# Minibinder designs against a Novosphingobium OmpR/PhoB-type domain-containing protein

The target is an OmpR/PhoB-type domain-containing protein from Novosphingobium.

Target sequence: MATANSPSDDTPHELSGVVVGWKHRAFARNIHLTVQSSKTPRPTPEAIDTHHLLMTRNQALLLANYLMRVTGQQLPPRRRRTLWQRLFG

Starting binder sequence: SRTVEIVERRPGRVVLRVRTPSGTYYATLEPVSEQPQSIEVVARDARGRQLETVLHVPVPEEEVGEGGPNAPIPEYVLERALVDLEDEIAWHQ

Every structure and binding outcome here comes from a computed prediction of the interface, not from measurement.

## Helix 1, strand 5 and nearby loops

Provided Glu34→Arg and Glu79→Val are both present, the binder's hold on the target is predicted to stay about the same as in the starting design. Binder Glu34, in a loop, only grazes target Arg78, and the arginine that replaces it finds no lasting partner. In the binder's helix 1, Glu79 rests against target Pro45 with its negative charge close to that of target Glu46. Valine keeps the proline contact and removes the like-charge pairing, which looks helpful, but its effect cannot be separated from that of Arg34. Neither substitution is kept.

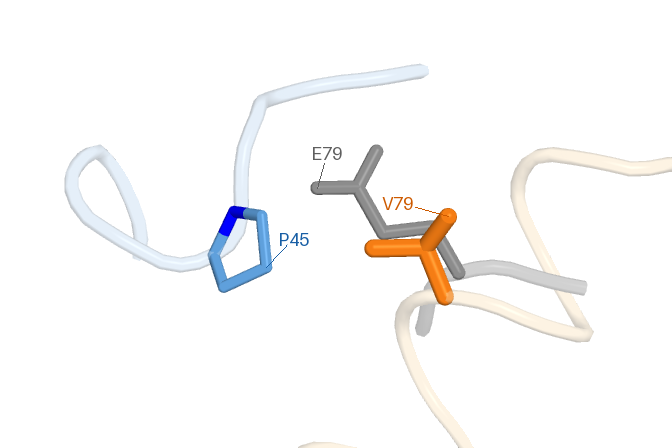
Glu79→Val beside target Pro45, with the old side chain in gray, the new one in orange and the target in blue. These views use one predicted model apiece and draw its polar contacts as dashes; only those that persist from model to model count as bonds in the text.

Consider Leu55→Tyr. Relative to the starting design, predicted affinity is lowered. Binder Leu55 sits in strand 5 and makes only light contact with target Trp22, Lys23 and Gln36. With tyrosine there, the binder cannot be placed reliably on the target, so there are no new contacts to read. One possibility is that the larger, more rigid side chain fits poorly where the binder's strand meets the target's. Leu55 stays.

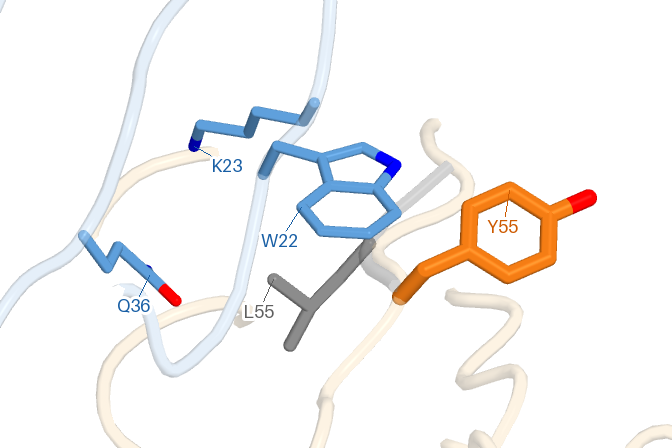
Leu55→Tyr with target Trp22, Lys23 and Gln36.

After His56→Met and Glu62→Gly, the binder is expected to hold the target far more loosely than the starting design does. Binder His56, in strand 5, makes a backbone-to-backbone hydrogen bond with target Trp22, the kind that pairs two strands, and also lies against that tryptophan. Binder Glu62, in a loop, has no consistent target contact in the starting design. The variant's binding position is uncertain. His56 is the likelier source of the loss, though glycine could also loosen the loop, and this design does not distinguish the two. Both substitutions are dropped.

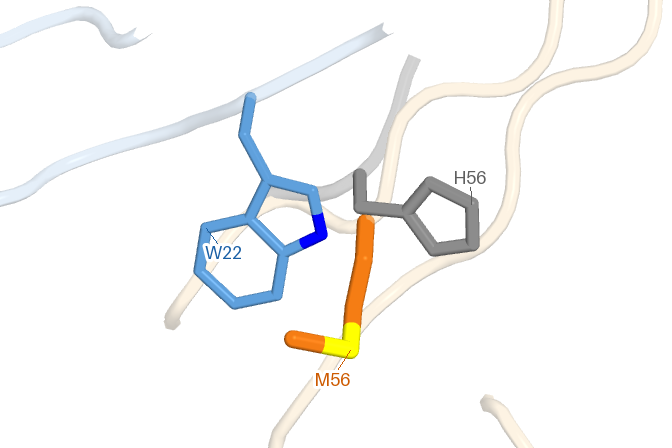
His56→Met beside target Trp22, with the variant laid onto the earlier design's pose.

## The target loop from Pro41 to Glu46

The variant with Glu63→Asp and Glu79→Ala is predicted to bind the target better. In the binder's loop, Glu63 lies against target Arg42 and forms a salt bridge with it, and the shorter aspartate preserves both interactions. In helix 1, Ala79 only brushes target Pro45, but it no longer puts a negative charge near target Glu46. Relief of that repulsion or a better-fitting salt bridge could explain the gain, and neither substitution can take the credit alone. Both are carried forward in what is now the best design so far.

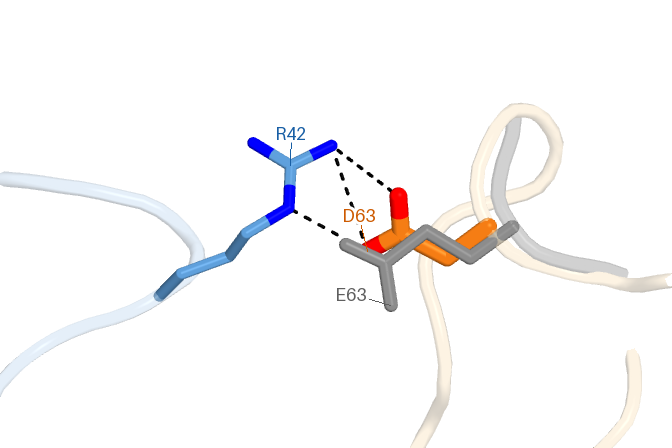
Glu63→Asp beside target Arg42.

Bearing the Glu62→Trp substitution, the binder is modelled to bind less strongly. In the best design so far, unlike the starting one, binder Glu62 forms its own salt bridge with target Arg42. Tryptophan gives this up and settles against target Pro41. Aromatic rings often pair well with proline, but here the new contact seems not to repay the lost charge pair. Glu62 stays.

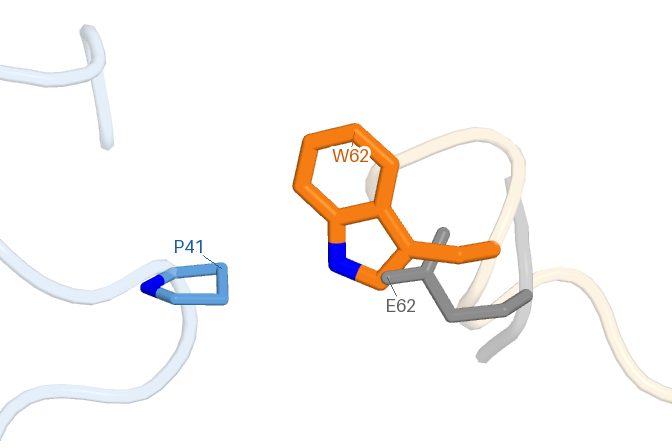
Glu62→Trp beside target Pro41, with the old binder laid onto the new pose.

The Asp63→Thr variant's predicted engagement with the target remains about steady. Threonine loses the salt bridge to target Arg42 and scarcely reaches that residue. Meanwhile, binder Pro60 comes to rest on Arg42, and binder Ala79 closes up against target Pro45. These contacts may offset the loss, and the outcome suggests that a charge at position 63 is dispensable in this setting. With no gain, Asp63 stays.

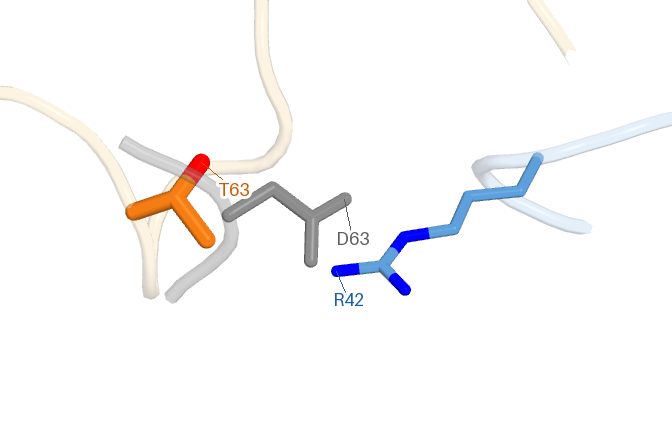
Asp63→Thr beside target Arg42.

## The binder's strands and helix position 76

Provided Thr28→Phe is present, the binder's hold on the target is predicted to tighten. Position 28 lies in the binder's strand 3, and neither side chain makes lasting contact with the target. Elsewhere, binder Pro60 gains a contact with target Arg42, and binder Ala79 gains one with target Pro45. The same two appear with Asp63→Thr without a net benefit, so the contacts do not fully explain the result. Phenylalanine may act indirectly through the binder's own fold. It is carried forward.

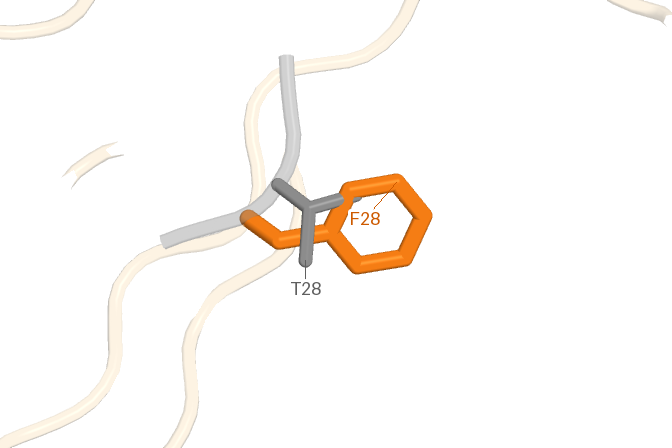
Thr28→Phe, with no target residue close enough to be drawn.

Consider Leu55→Lys. Relative to the best design so far, computed affinity is greatly lowered. Leucine again only skims target Trp22, Lys23 and Gln36, while the lysine variant has no dependable placement. A positive charge near target Lys23 may be repelled, or may be costly to shield from water between the strands. Since uncharged tyrosine also does worse, the broader inference is that this spot suits a modest nonpolar side chain. Leu55 is retained.

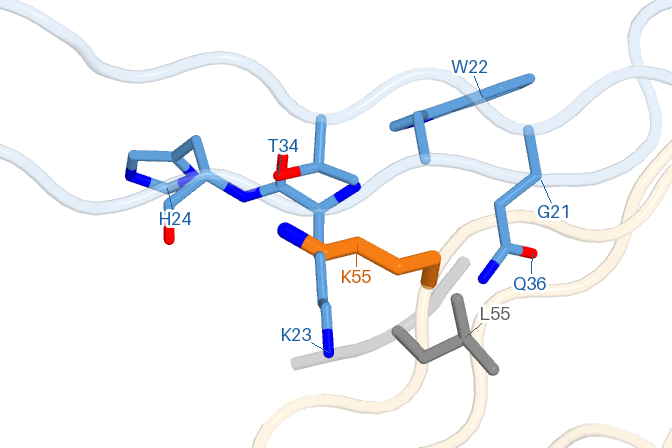
Leu55→Lys laid onto the earlier design's pose, with target Gly21, Trp22, Lys23, His24, Thr34 and Gln36.

After Tyr76→Val, the binder is predicted to hold the target far more loosely than the best design so far does. Binder Tyr76, in helix 1, lies against target Arg42. An aromatic ring offers arginine a broad surface and can attract its positive charge through a cation–π interaction. Short, branched valine offers neither, which may be why no trustworthy complex emerges. The substitution is dropped.

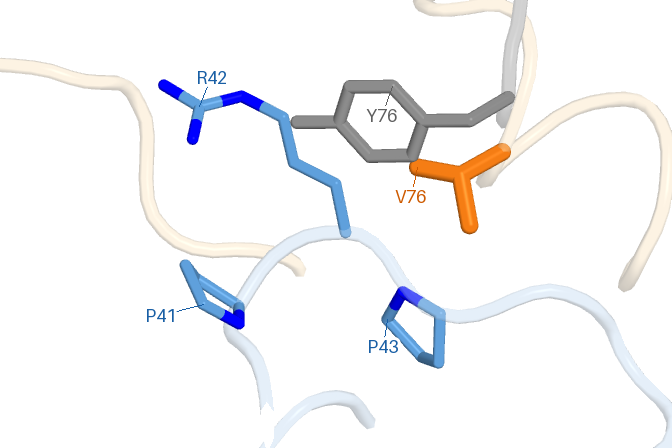
Tyr76→Val laid onto the earlier design's pose, with target Pro41, Arg42 and Pro43.

The Ser38→Leu variant is computed to bind the target better. Serine, in the binder's strand 4, has no regular contact with the target, whereas leucine reaches target Trp22. Binder His56 also gains a further hydrogen bond to the Trp22 backbone. Leucine probably helps by covering more of the tryptophan's large nonpolar ring, and it may steady the neighbouring strand pairing too. Leu38 joins Phe28, Asp63 and Ala79 in the best design so far.

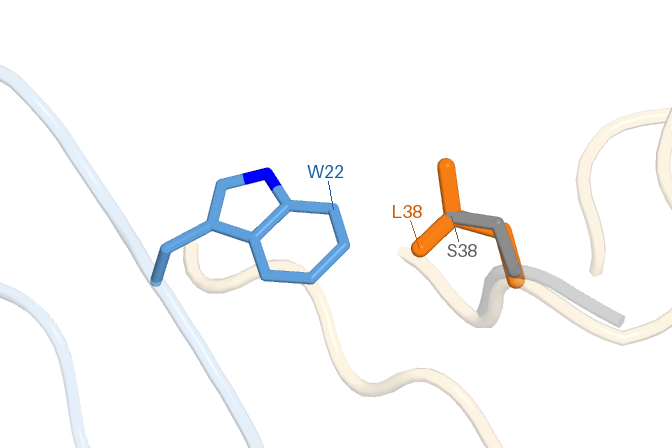
Ser38→Leu beside target Trp22.

## Strand 5 and its flanking loops

With Thr53→Asp present, the binder's hold on the target is expected to loosen sharply. Binder Thr53, in the loop before strand 5, sits against target Lys23 and Arg25. Aspartate keeps both contacts, adds one with target His24 and forms a salt bridge with Arg25. Elsewhere, however, binder Pro60, Ala79 and Trp91 lose their contacts with target Arg42, Pro45 and Arg25, respectively. The new charge pair may draw Arg25 away from Trp91 and disturb the wider fit, so that a local gain costs more than it brings. Thr53 stays.

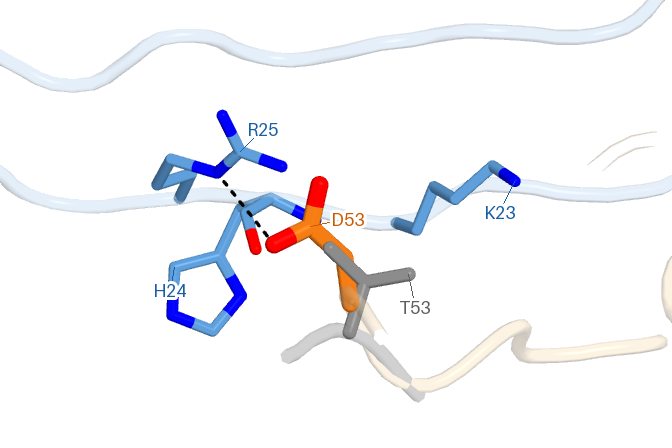
Thr53→Asp with target Lys23, His24 and Arg25.

Consider Val57→Lys together with Asp63→Glu. Relative to the best design so far, predicted affinity is much lower. Binder Val57, in strand 5, lightly touches target Val20 and Gly21, and binder Asp63 forms a salt bridge with target Arg42. The variant cannot be positioned with confidence. Glutamate at 63 makes that same bridge in the starting design, so suspicion falls on the long, charged lysine beside the paired strands, although it is not tested alone. Neither substitution is kept.

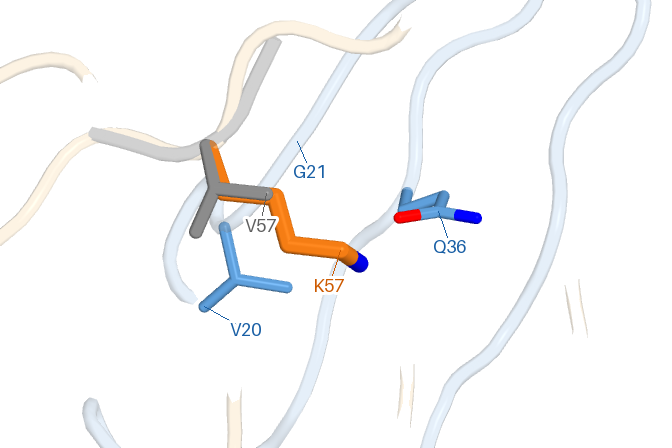
Val57→Lys laid onto the earlier design's pose, with target Val20, Gly21 and Gln36.

After His56→Leu, the modelled binder holds the target far more loosely than the best design so far does. Binder His56 now engages target Trp22 through backbone pairing, close packing and the added hydrogen bond to the tryptophan's backbone. Leucine has neither a flat ring nor side-chain atoms that can hydrogen bond, and the variant finds no well-defined position. Because this substitution comes alone, it shows that the side chain at 56 matters to the prediction. His56 is retained.

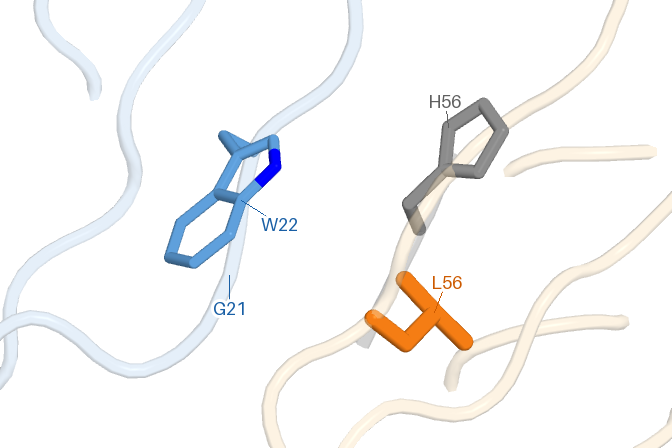
His56→Leu with target Gly21 and Trp22.

## Helix 1 and the pairing with target Trp22

The Tyr76→Glu variant's predicted engagement with the target fades steeply. Glutamate might seem a natural partner for target Arg42, against which the binder's tyrosine rests, yet the variant yields no reliable complex. Taken with the valine result, this suggests that the position needs the ring's broad surface and that an opposite charge cannot stand in for it. The substitution is dropped.

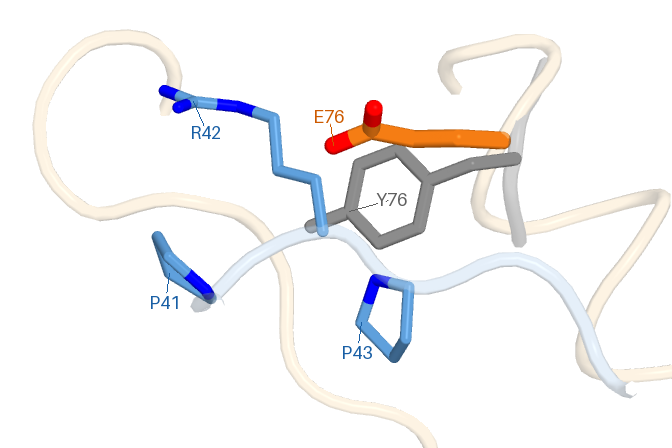
Tyr76→Glu laid onto the earlier design's pose, with target Pro41, Arg42 and Pro43.

Bearing His56→Met and Arg80→Phe, the binder is predicted to bind far less strongly. Met56 keeps the backbone pairing and packing with target Trp22 but lacks histidine's extra hydrogen bond. Binder Arg80, in helix 1, hydrogen bonds to target Gln36 and to the backbone of target Val20, while lying against Val20, Pro45 and Ile48. Phenylalanine contacts target Val20, Pro43 and Ile48 and has a backbone hydrogen bond to Gln36, but the bond to Val20 is gone.

The whole binder also shifts. Its Leu55 now presses on target Gly21, Trp22 and Gln36, its Leu38 leaves Trp22, and target Arg42 loses both the Pro60 contact and the Asp63 salt bridge. The missing hydrogen bonds may be what holds the binder in register, but the loss cannot be assigned to either substitution. Both are dropped.

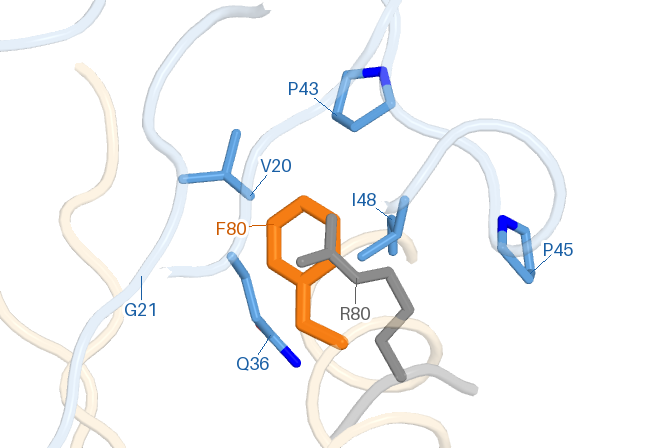
Arg80→Phe with target Val20, Gly21, Gln36, Pro43, Pro45 and Ile48.

The Tyr76→Arg variant is computed to bind the target far worse. It swaps the binder's ring beside target Arg42 for a flexible, positively charged side chain, and its placement becomes uncertain. Repulsion between the arginines may contribute, but valine and glutamate also fare badly here, so loss of the ring is the simpler shared explanation. Tyr76 stays.

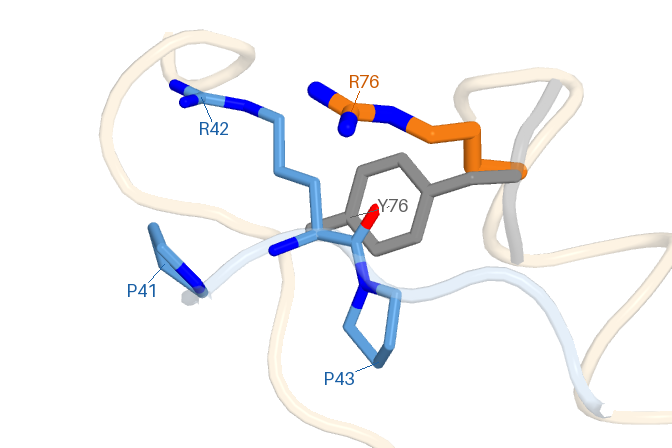
Tyr76→Arg laid onto the earlier design's pose, with target Pro41, Arg42 and Pro43.

Bearing the Tyr76→Phe substitution, the binder is expected to bind less strongly. Phenylalanine still lies against target Arg42, and binder Asp63 gains a packing contact with that arginine. The penalty is smaller than for the nonaromatic replacements, consistent with the ring doing much of the work. Tyrosine's hydroxyl appears to add something as well, though the contacts do not show what. The substitution is not kept.

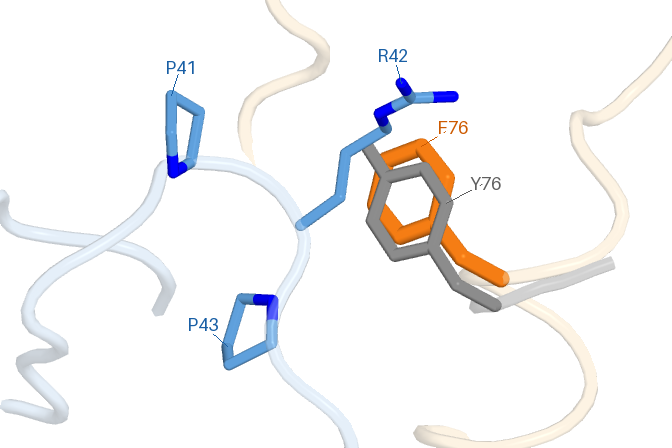
Tyr76→Phe with target Pro41, Arg42 and Pro43.

The His56→Tyr variant's modelled engagement with the target fades greatly. Tyrosine preserves the backbone pairing and packing with target Trp22 but not histidine's additional hydrogen bond, and binder Trp91 loses contact with target Arg25. An aromatic ring alone seems insufficient. Histidine's compact shape and hydrogen-bonding nitrogens may together explain why designs with leucine, methionine or tyrosine here all fall well behind. His56 stays.

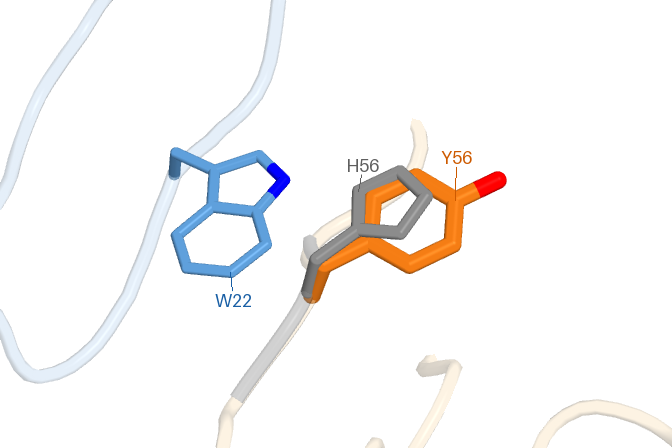
His56→Tyr beside target Trp22.

## The whole interface

The best design overall carries Thr28→Phe, Ser38→Leu, Glu63→Asp and Glu79→Ala. It is predicted to bind far better than the starting design, and its interface is modelled with confidence.

Final binder sequence: SRTVEIVERRPGRVVLRVRTPSGTYYAFLEPVSEQPQLIEVVARDARGRQLETVLHVPVPEEDVGEGGPNAPIPEYVLARALVDLEDEIAWHQ

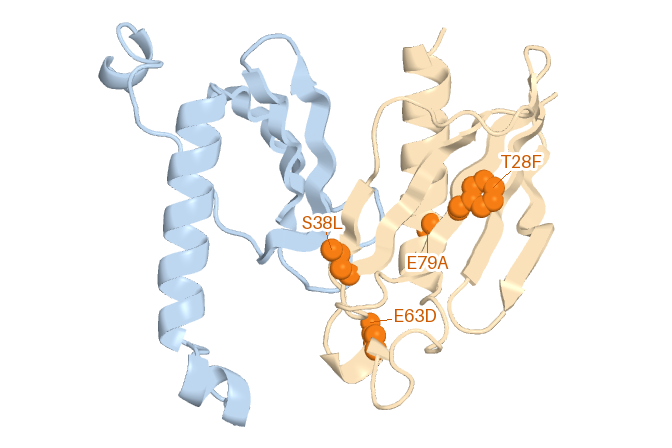
The whole final complex, with the target in pale blue, the binder in pale orange and the side chains that differ from the start as orange spheres.

The predictions favor a binder that pairs a strand with the target at Trp22 and surrounds that tryptophan with His56, Pro58 and a nonpolar side chain such as leucine at 38. At target Arg42 they favor tyrosine at binder position 76, supported by Pro60 and an acidic loop, although threonine is tolerated at 63. Binder Arg80 spans target Val20, Gln36, Pro45 and Ile48 with both hydrogen bonds and packing, but it is never varied alone. Small, uncharged Ala79 and Val83 cover target Pro45. Binder Asp84 and Glu88 pair with target Lys23, while Glu52, Thr53 and Trp91 gather around target Arg25. Phenylalanine at binder position 28 is favored despite having no steady target contact.

The predictions argue against replacing binder His56 or Tyr76, even with another aromatic residue, and against trading Glu62 for tryptophan. They also disfavor bulkier or positively charged side chains at 55, and probably lysine at 57, however lightly those positions touch the target. Aspartate at 53 is best avoided too, since its new salt bridge comes with lost packing across the rest of the interface.